User: The target is a phage protein, possibly a single domain of it. What kind of site is the antibody Fv designed against?

Target sequence: MDELVQDFKDMEKIDHTSEDSYIEKLLKRSYEKLQRDYGKFDIDKNLIGRELVLNRARYAYQDLLEYFNENYRVDLIDFGISLVEVEDDEETI

Starting Fv: VH: QITLKESGPTLVKPTQTLTLTCTVSGFSLTEYYVHWIRQPPGKALEWLGVIDPDGKTTYNAAFMSRLTITKDNSKNQVVLTMNNMDPVDTATYYCARGDHDIGGFDYWGQGTLVTVSS VL: DIQMTQSPSSLSASVGDRVTITCKASQDIHKLLAWYQQKPGKAPKLLIYDANNRFTGVPDRFSGSGYGTDFTFTISSLQPEDIATYFCQQAGIDEYTFGQGTKLEIK

The two are predicted to dock like this:
Amino acid sequence: MDELVQDFKDMEKIDHTSEDSYIEKLLKRSYEKLQRDYGKFDIDKNLIGRELVLNRARYAYQDLLEYFNENYRVDLIDFGISLVEVEDDEETI
Amino acid sequence: QITLKESGPTLVKPTQTLTLTCTVSGFSLTEYYVHWIRQPPGKALEWLGVIDPDGKTTYNAAFMSRLTITKDNSKNQVVLTMNNMDPVDTATYYCARGDHDIGGFDYWGQGTLVTVSS
Amino acid sequence: DIQMTQSPSSLSASVGDRVTITCKASQDIHKLLAWYQQKPGKAPKLLIYDANNRFTGVPDRFSGSGYGTDFTFTISSLQPEDIATYFCQQAGIDEYTFGQGTKLEIK
Repeated sequence: MDELVQDFKDMEKIDHTSEDSYIEKLLKRSYEKLQRDYGKFDIDKNLIGRELVLNRARYAYQDLLEYFNENYRVDLIDFGISLVEVEDDEETI
Repeated sequence: QITLKESGPTLVKPTQTLTLTCTVSGFSLTEYYVHWIRQPPGKALEWLGVIDPDGKTTYNAAFMSRLTITKDNSKNQVVLTMNNMDPVDTATYYCARGDHDIGGFDYWGQGTLVTVSS
Repeated sequence: DIQMTQSPSSLSASVGDRVTITCKASQDIHKLLAWYQQKPGKAPKLLIYDANNRFTGVPDRFSGSGYGTDFTFTISSLQPEDIATYFCQQAGIDEYTFGQGTKLEIK
């Protein structure tokens, strides 16, 4: 989680620590929501999922969250497909 | 339909232990948070604590020495235990569902009035 | 602990009036604030979450705004069924604190 908070701060060009707890809450909300909508995934192994978690949290931080799904529609569809394909591969092994 | 319902004794003597059960329906305890909140007559609401989907608990610091929250996912039950009750603990006790994505308590039980008196 | 202070503590207004209630946090809570309606003898109902988002099924006349420490709840056109106590709640990282409430009555 600390690394994810730092990645968020780098993307938003934040160079202080006064919002770290708030940023962590936004990232946790984003991760929980994506897992609920699309399925469980490991944020350290699924780079598509990791990027979506970060950008959803950035939209929330900027008070633009209502636009996230529309702006990321294709990425979210691709993400959903990627989770189904991984699940199928794990079953065959 | 999402529901929560508190059950347990309505009268407790000072120093006794209160046990309340929240029975939920329409959602899974493995997916949502359940909070306990109380409201003394004519006063503001007080948050007591929460149990998360994984069974981890967080308590209000003012009450943490006296509180235990547990759950049974298969029975759809969340249990509040509060030790050493005192007349100042007289209140309506609520359980409520939490979801980090919303940031508030979206569904509440009807509440149960617990009176602490000799 | 983060304290929540509401103003006013009670309010009388006429049907159709614009009603405004304020809530002040003792510390920066960003937008982590909810508003509830509670009628006598009933459990609270969530109206607004994260300062400005209406919960599902909540009429458009209810709205919220604010960021940081100062928050406002507005009923744009008061209806008879809006008689209730309204209160704010900070939804912090590990704790939740409620305002003392504002009792709203119809003149």

Model: The site is a largely helical surface with adjoining loops and many charged side chains. All structures and binding effects discussed here are computed predictions, not measurements. Residues are numbered sequentially along each chain, not by an antibody scheme. Each variant is built on and compared with the reference, meaning the best design so far.

User: Does the heavy p.Asp99Asn + light p.Asp50Asn variant lose affinity for the target?

Model: Yes, predicted affinity falls sharply. In the reference, heavy Asp99 forms a salt bridge with target Arg36, and light Asp50 forms one with target Arg29. Asparagine is similar in size but uncharged, so the lost charge pairing is a plausible cause. The variant cannot be placed reliably on the target, and neither substitution can be blamed individually. Both aspartates stay.

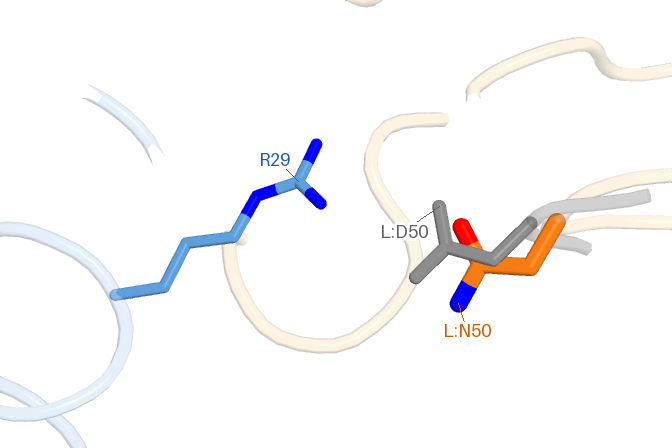
Light p.Asp50Asn beside target Arg29, with the old side chain in gray, the new one in orange and the target residue in blue. These views use one predicted model apiece and draw its polar contacts as dashes; the text counts only contacts that most of the models share.

User: Does light p.His30Leu reduce how well the binder holds onto the target?

Model: Yes, the predicted hold is greatly reduced. Light His30, in CDR-L1, rests against target Tyr22. Leucine is hydrophobic but branched, and may fit a tyrosine less well than a flat ring does. That is an inference, since the variant has no dependable bound model.

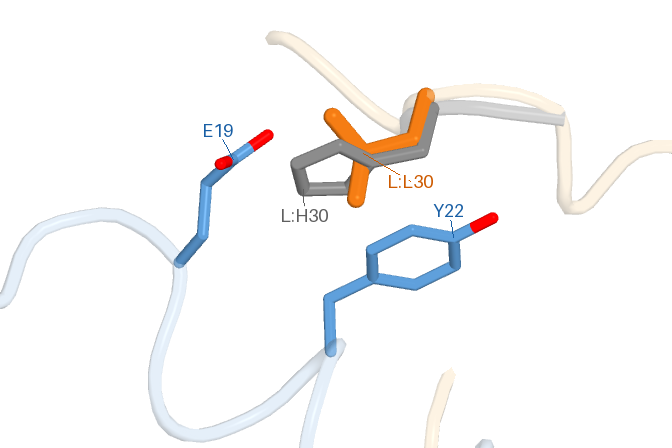
Light p.His30Leu, overlaid on the reference pose, with target Glu19 and Tyr22.

User: Is light p.His30Ser predicted to strengthen or weaken binding?

Model: It is predicted to weaken it, though less severely than leucine. Serine is probably too small to replace the histidine ring against target Tyr22, but the bound arrangement is again uncertain. The starting design remains the reference.

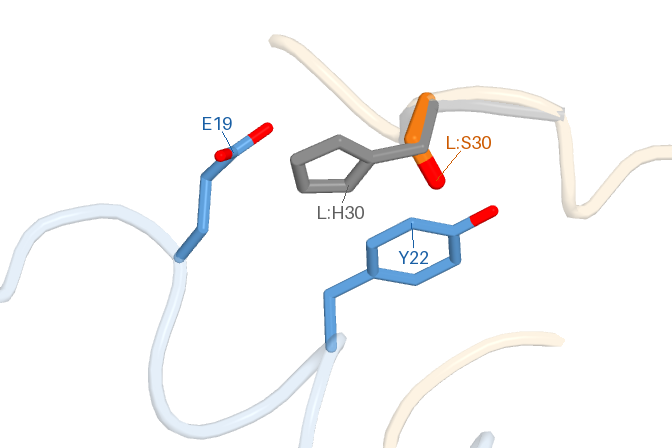
Light p.His30Ser, overlaid on the reference pose, with target Glu19 and Tyr22.

User: Estimate whether light p.Ile93Asn improves, impairs or maintains binding.

Model: It likely maintains it, with little predicted change. Light Ile93, in CDR-L3, lies against target Ser21 and Lys25. Asparagine gives up that packing and makes a backbone hydrogen bond to Lys25, while light Gly92 loses its own. The exchange appears roughly even and is not carried forward.

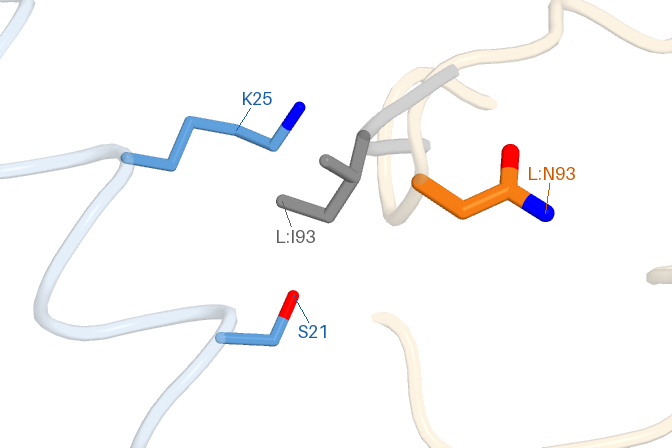
Light p.Ile93Asn with target Ser21 and Lys25.

User: Might heavy p.Glu31Trp be expected to bind more poorly?

Model: No, it is expected to bind better. Heavy Glu31, in CDR-H1, contacts target Arg36 through a backbone hydrogen bond. Tryptophan instead spreads across target Gln35, Arg36 and Lys40. These long polar side chains have hydrocarbon stems, which probably offer a good surface for a broad ring. This variant becomes the reference.

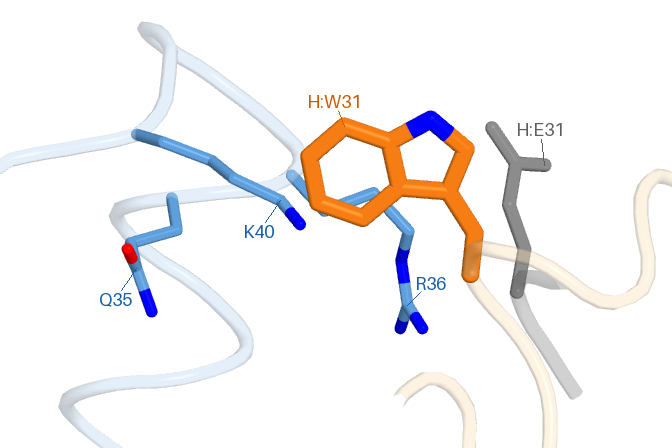
Heavy p.Glu31Trp with target Gln35, Arg36 and Lys40.

User: How does heavy p.Trp31His look for binding?

Model: Poor, as predicted binding deteriorates. Where tryptophan covers target Gln35, Arg36 and Lys40, histidine only grazes Arg36. This suggests that the size of the ring matters here, so tryptophan stays.

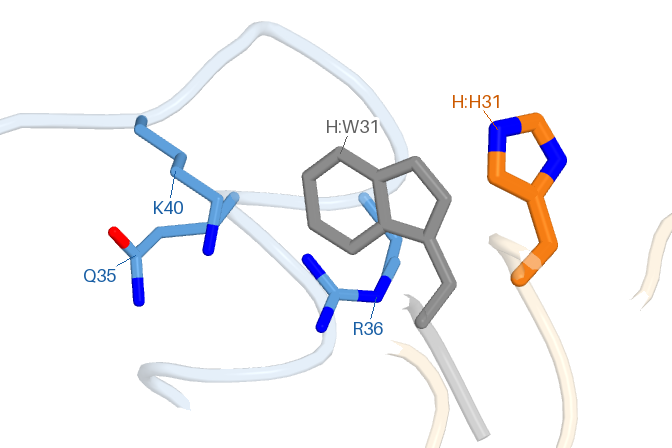
Heavy p.Trp31His with target Gln35, Arg36 and Lys40.

User: Does the light p.Tyr96Phe variant lose affinity?

Model: No, predicted affinity is preserved. Neither residue at this CDR-L3 position keeps a consistent contact with the target, so the hydroxyl seems to contribute little. The reference keeps tyrosine.

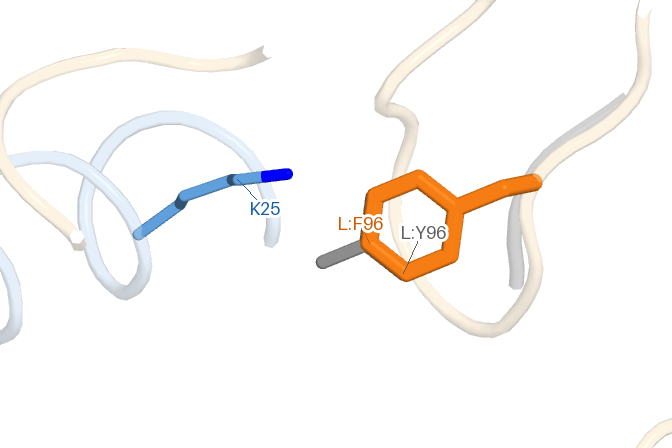
Light p.Tyr96Phe with target Lys25.

User: Does light p.Lys31Asn loosen the hold on the target?

Model: No, the modelled hold is about the same. Light Lys31, in CDR-L1, forms a salt bridge with target Asp63, whereas asparagine merely brushes target Tyr22. That bridge seems dispensable, perhaps because water satisfies the separated charges nearly as well. The reference is unchanged.

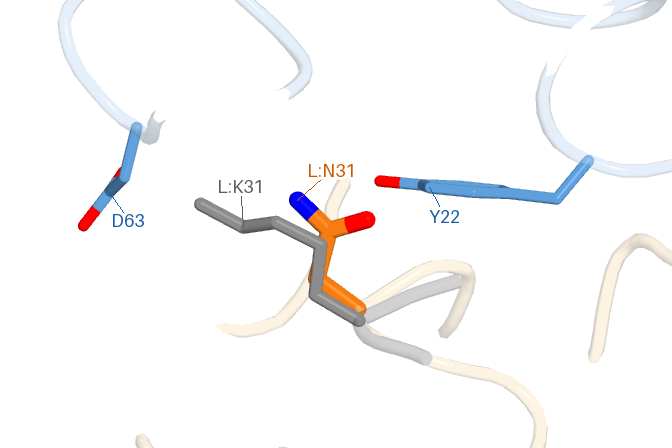
Light p.Lys31Asn with target Tyr22 and Asp63.

User: Is light p.Tyr96Glu predicted to strengthen or weaken binding?

Model: Neither, as predicted binding stays about the same. Glutamate, like tyrosine, finds no lasting partner on the target. Elsewhere, heavy His100 gains packing against target Lys33 without evident benefit. Light position 96 appears tolerant of quite different chemistry, and tyrosine is retained.

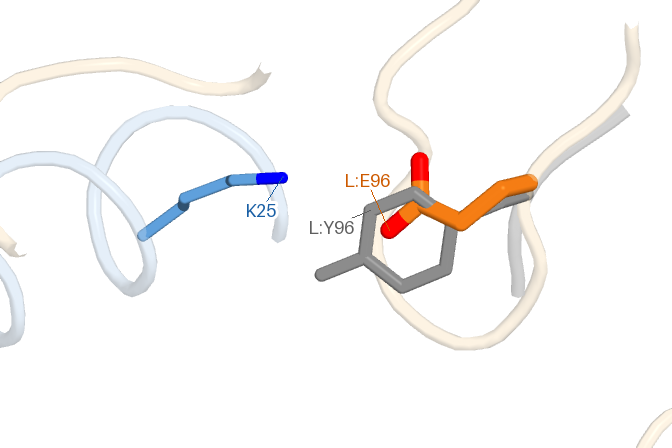
Light p.Tyr96Glu with target Lys25.

User: Estimate whether light p.His30Ile + light p.Asp50Gln improves, impairs or maintains binding.

Model: It is predicted to impair binding severely. In the current reference, light His30 sits against target Glu19 and Tyr22, while light Asp50, in CDR-L2, pairs with target Arg29. The variant removes both the ring and the charge, and its position on the target is uncertain. Either loss could be responsible, and neither substitution is kept.

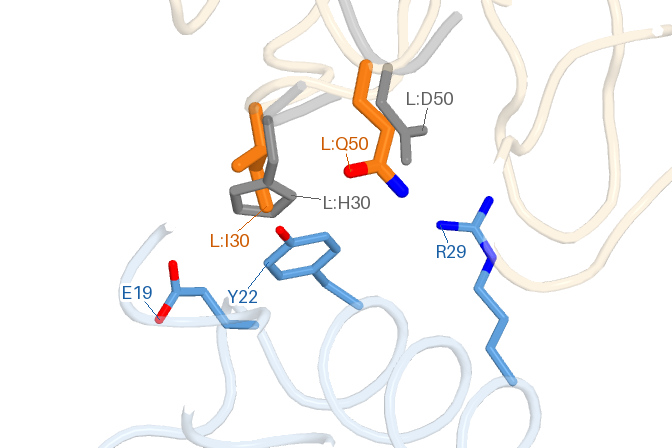
Light p.His30Ile + light p.Asp50Gln with target Glu19, Tyr22 and Arg29.

User: Might light p.His30Phe be expected to bind more poorly?

Model: No, better binding is expected. Phenylalanine meets the same target residues as histidine, Glu19 and Tyr22, so the contacts alone do not explain the gain. A larger, less polar ring may pack more effectively, and a preference for an aromatic face would also fit the losses with leucine and serine. Light Phe30 joins heavy Trp31 in the reference.

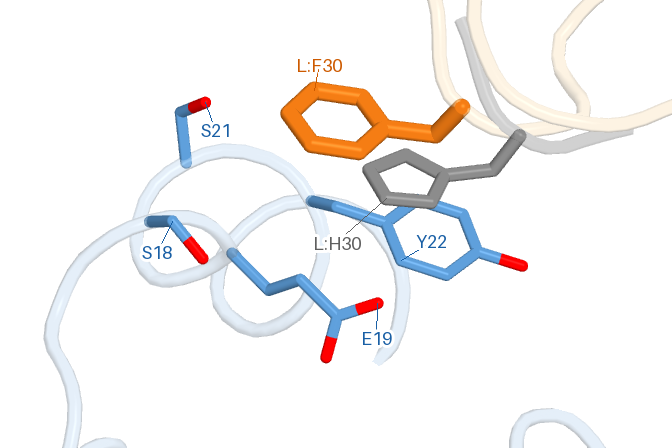
Light p.His30Phe with target Ser18, Glu19, Ser21 and Tyr22.

User: How does heavy p.Asp101Gln + light p.Ile93Ser look for binding?

Model: Promising, as predicted binding improves. Heavy Asp101, in CDR-H3, forms a salt bridge with target Arg56. Glutamine trades this for a hydrogen bond to the backbone of target Arg29 and packing against Arg29 and Lys33, plausibly helped by its greater length and an amide that can donate hydrogen bonds.

On the light chain, Ile93 leans on target Ser21, while serine only skims target Lys25. Light Asp94 gains a salt bridge with Lys25, and hydrogen bonds are lost from light Gly92 to Lys25 and from light Asn52 to target Asp63. The gain cannot be assigned to either substitution alone, and both enter the reference.

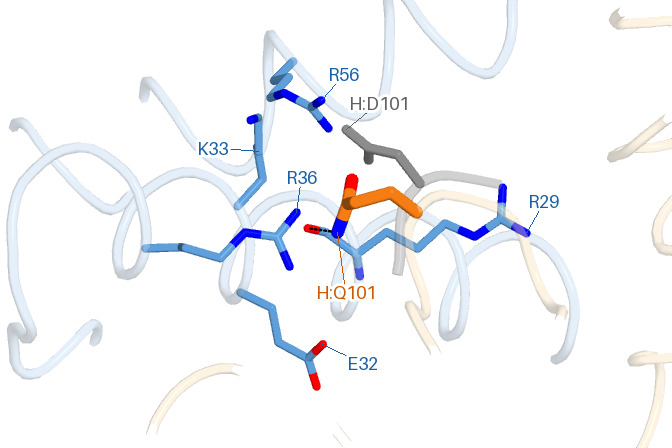
Heavy p.Asp101Gln with target Arg29, Glu32, Lys33, Arg36 and Arg56.

User: Does the heavy p.Asp99Trp + light p.Ala91Gln variant lose affinity?

Model: Yes, a large loss is predicted. At heavy position 99, in CDR-H3, the salt bridge with target Arg36 gives way to a backbone hydrogen bond. Light position 91 has only marginal contact with target Lys25, before and after. Heavy His100 gains packing against target Arg29, but heavy Gln101 loses its contacts there, and light Asp94 loses its bridge to Lys25. The missing charge and the added bulk at either position may all contribute. The reference stands.

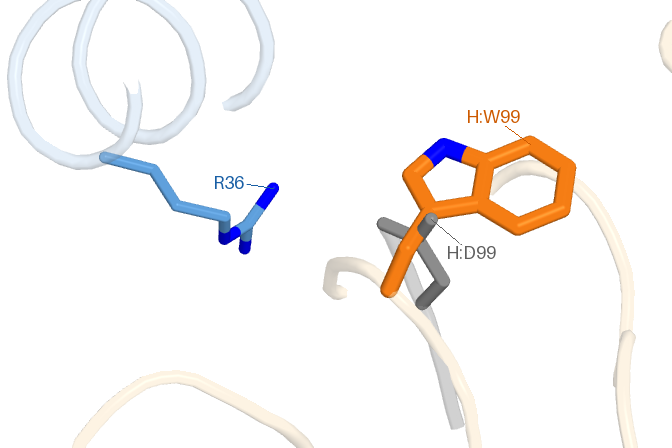
Heavy p.Asp99Trp with target Arg36.

User: Does heavy p.Gln101Glu + heavy p.Gly103Ser reduce the hold on the target?

Model: Yes, the computed hold is reduced. Glutamate restores the salt bridge with target Arg56 and still lies against target Lys33. It bonds to target Arg29 through its own backbone, but lacks glutamine's packing on that residue and its bond to the Arg29 backbone. Heavy position 103 hardly reaches Arg29 in either form.

Elsewhere, light Asp94 loses its bridge to target Lys25. Heavy His100 gains packing against Arg29, and light Asn52 and Ala91 gain hydrogen bonds to target Asp63 and Lys25, respectively. A neutral amide may suit heavy position 101 better than an acid, although the serine could share the blame. Neither substitution is kept.

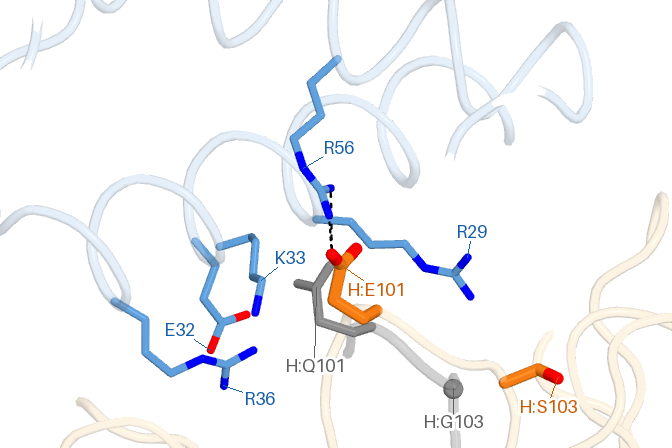
Heavy p.Gln101Glu + heavy p.Gly103Ser with target Arg29, Glu32, Lys33, Arg36 and Arg56.

User: Is heavy p.His100Tyr predicted to strengthen or weaken binding?

Model: It is predicted to strengthen it. Heavy His100, in CDR-H3, touches and hydrogen-bonds to target Glu32. Tyrosine instead lies along target Lys25, Lys28 and Arg29 and hydrogen-bonds to Lys25, while keeping the backbone bond to Arg29. Its longer ring and hydroxyl probably suit both the stems and the polar ends of these basic residues. Heavy Gln101 also gains a backbone bond to Arg29, though light Lys31 loses packing on target Tyr22 and light Tyr67 loses a hydrogen bond to target Glu19. This variant becomes the reference.

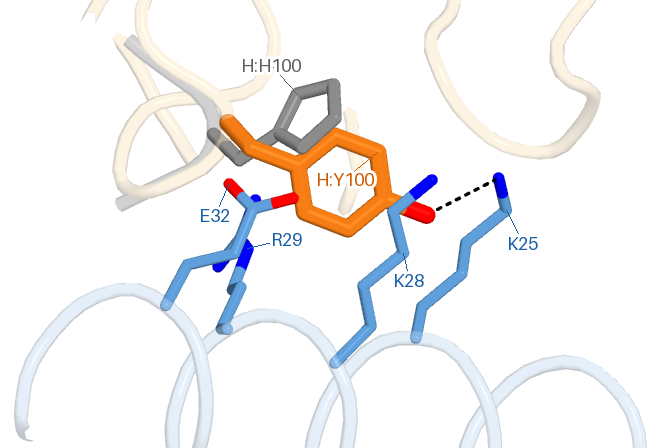
Heavy p.His100Tyr with target Lys25, Lys28, Arg29 and Glu32.

User: Which design is best overall?

Model: It is the one carrying heavy p.Glu31Trp + heavy p.His100Tyr + heavy p.Asp101Gln + light p.His30Phe + light p.Ile93Ser. It is predicted to bind far better than the starting design, with a confidently modelled interface.

Final Fv: VH: QITLKESGPTLVKPTQTLTLTCTVSGFSLTWYYVHWIRQPPGKALEWLGVIDPDGKTTYNAAFMSRLTITKDNSKNQVVLTMNNMDPVDTATYYCARGDYQIGGFDYWGQGTLVTVSS VL: DIQMTQSPSSLSASVGDRVTITCKASQDIFKLLAWYQQKPGKAPKLLIYDANNRFTGVPDRFSGSGYGTDFTFTISSLQPEDIATYFCQQAGSDEYTFGQGTKLEIK

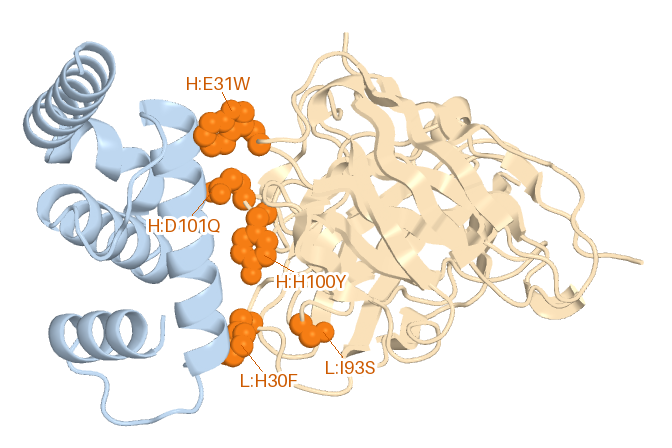
The whole final complex, with the target in pale blue, the binder in pale orange and the side chains that differ from the start as orange spheres.

User: What does this target want from a binder?

Model: The predictions favor aromatic packing supported by well-placed acids. They favor tryptophan at heavy 31 across target Gln35, Arg36 and Lys40, tyrosine at heavy 100 along target Lys25, Lys28 and Arg29, and phenylalanine at light 30 against target Glu19 and Tyr22.

On the evidence of paired substitutions only, they also favor aspartates at heavy 99 and light 50, facing target Arg36 and Arg29, and glutamine at heavy 101 together with serine at light 93. In the final model, heavy Asp54 and light Asp94 add bridges to target Lys40 and Lys25, though neither is tested directly. Not every salt bridge appears necessary, as light 31 can give up its own, and light 96 tolerates both replacements tried.

The predictions argue against small or aliphatic side chains at light 30, a smaller ring at heavy 31, and combinations that remove the acid at heavy 99 or light 50.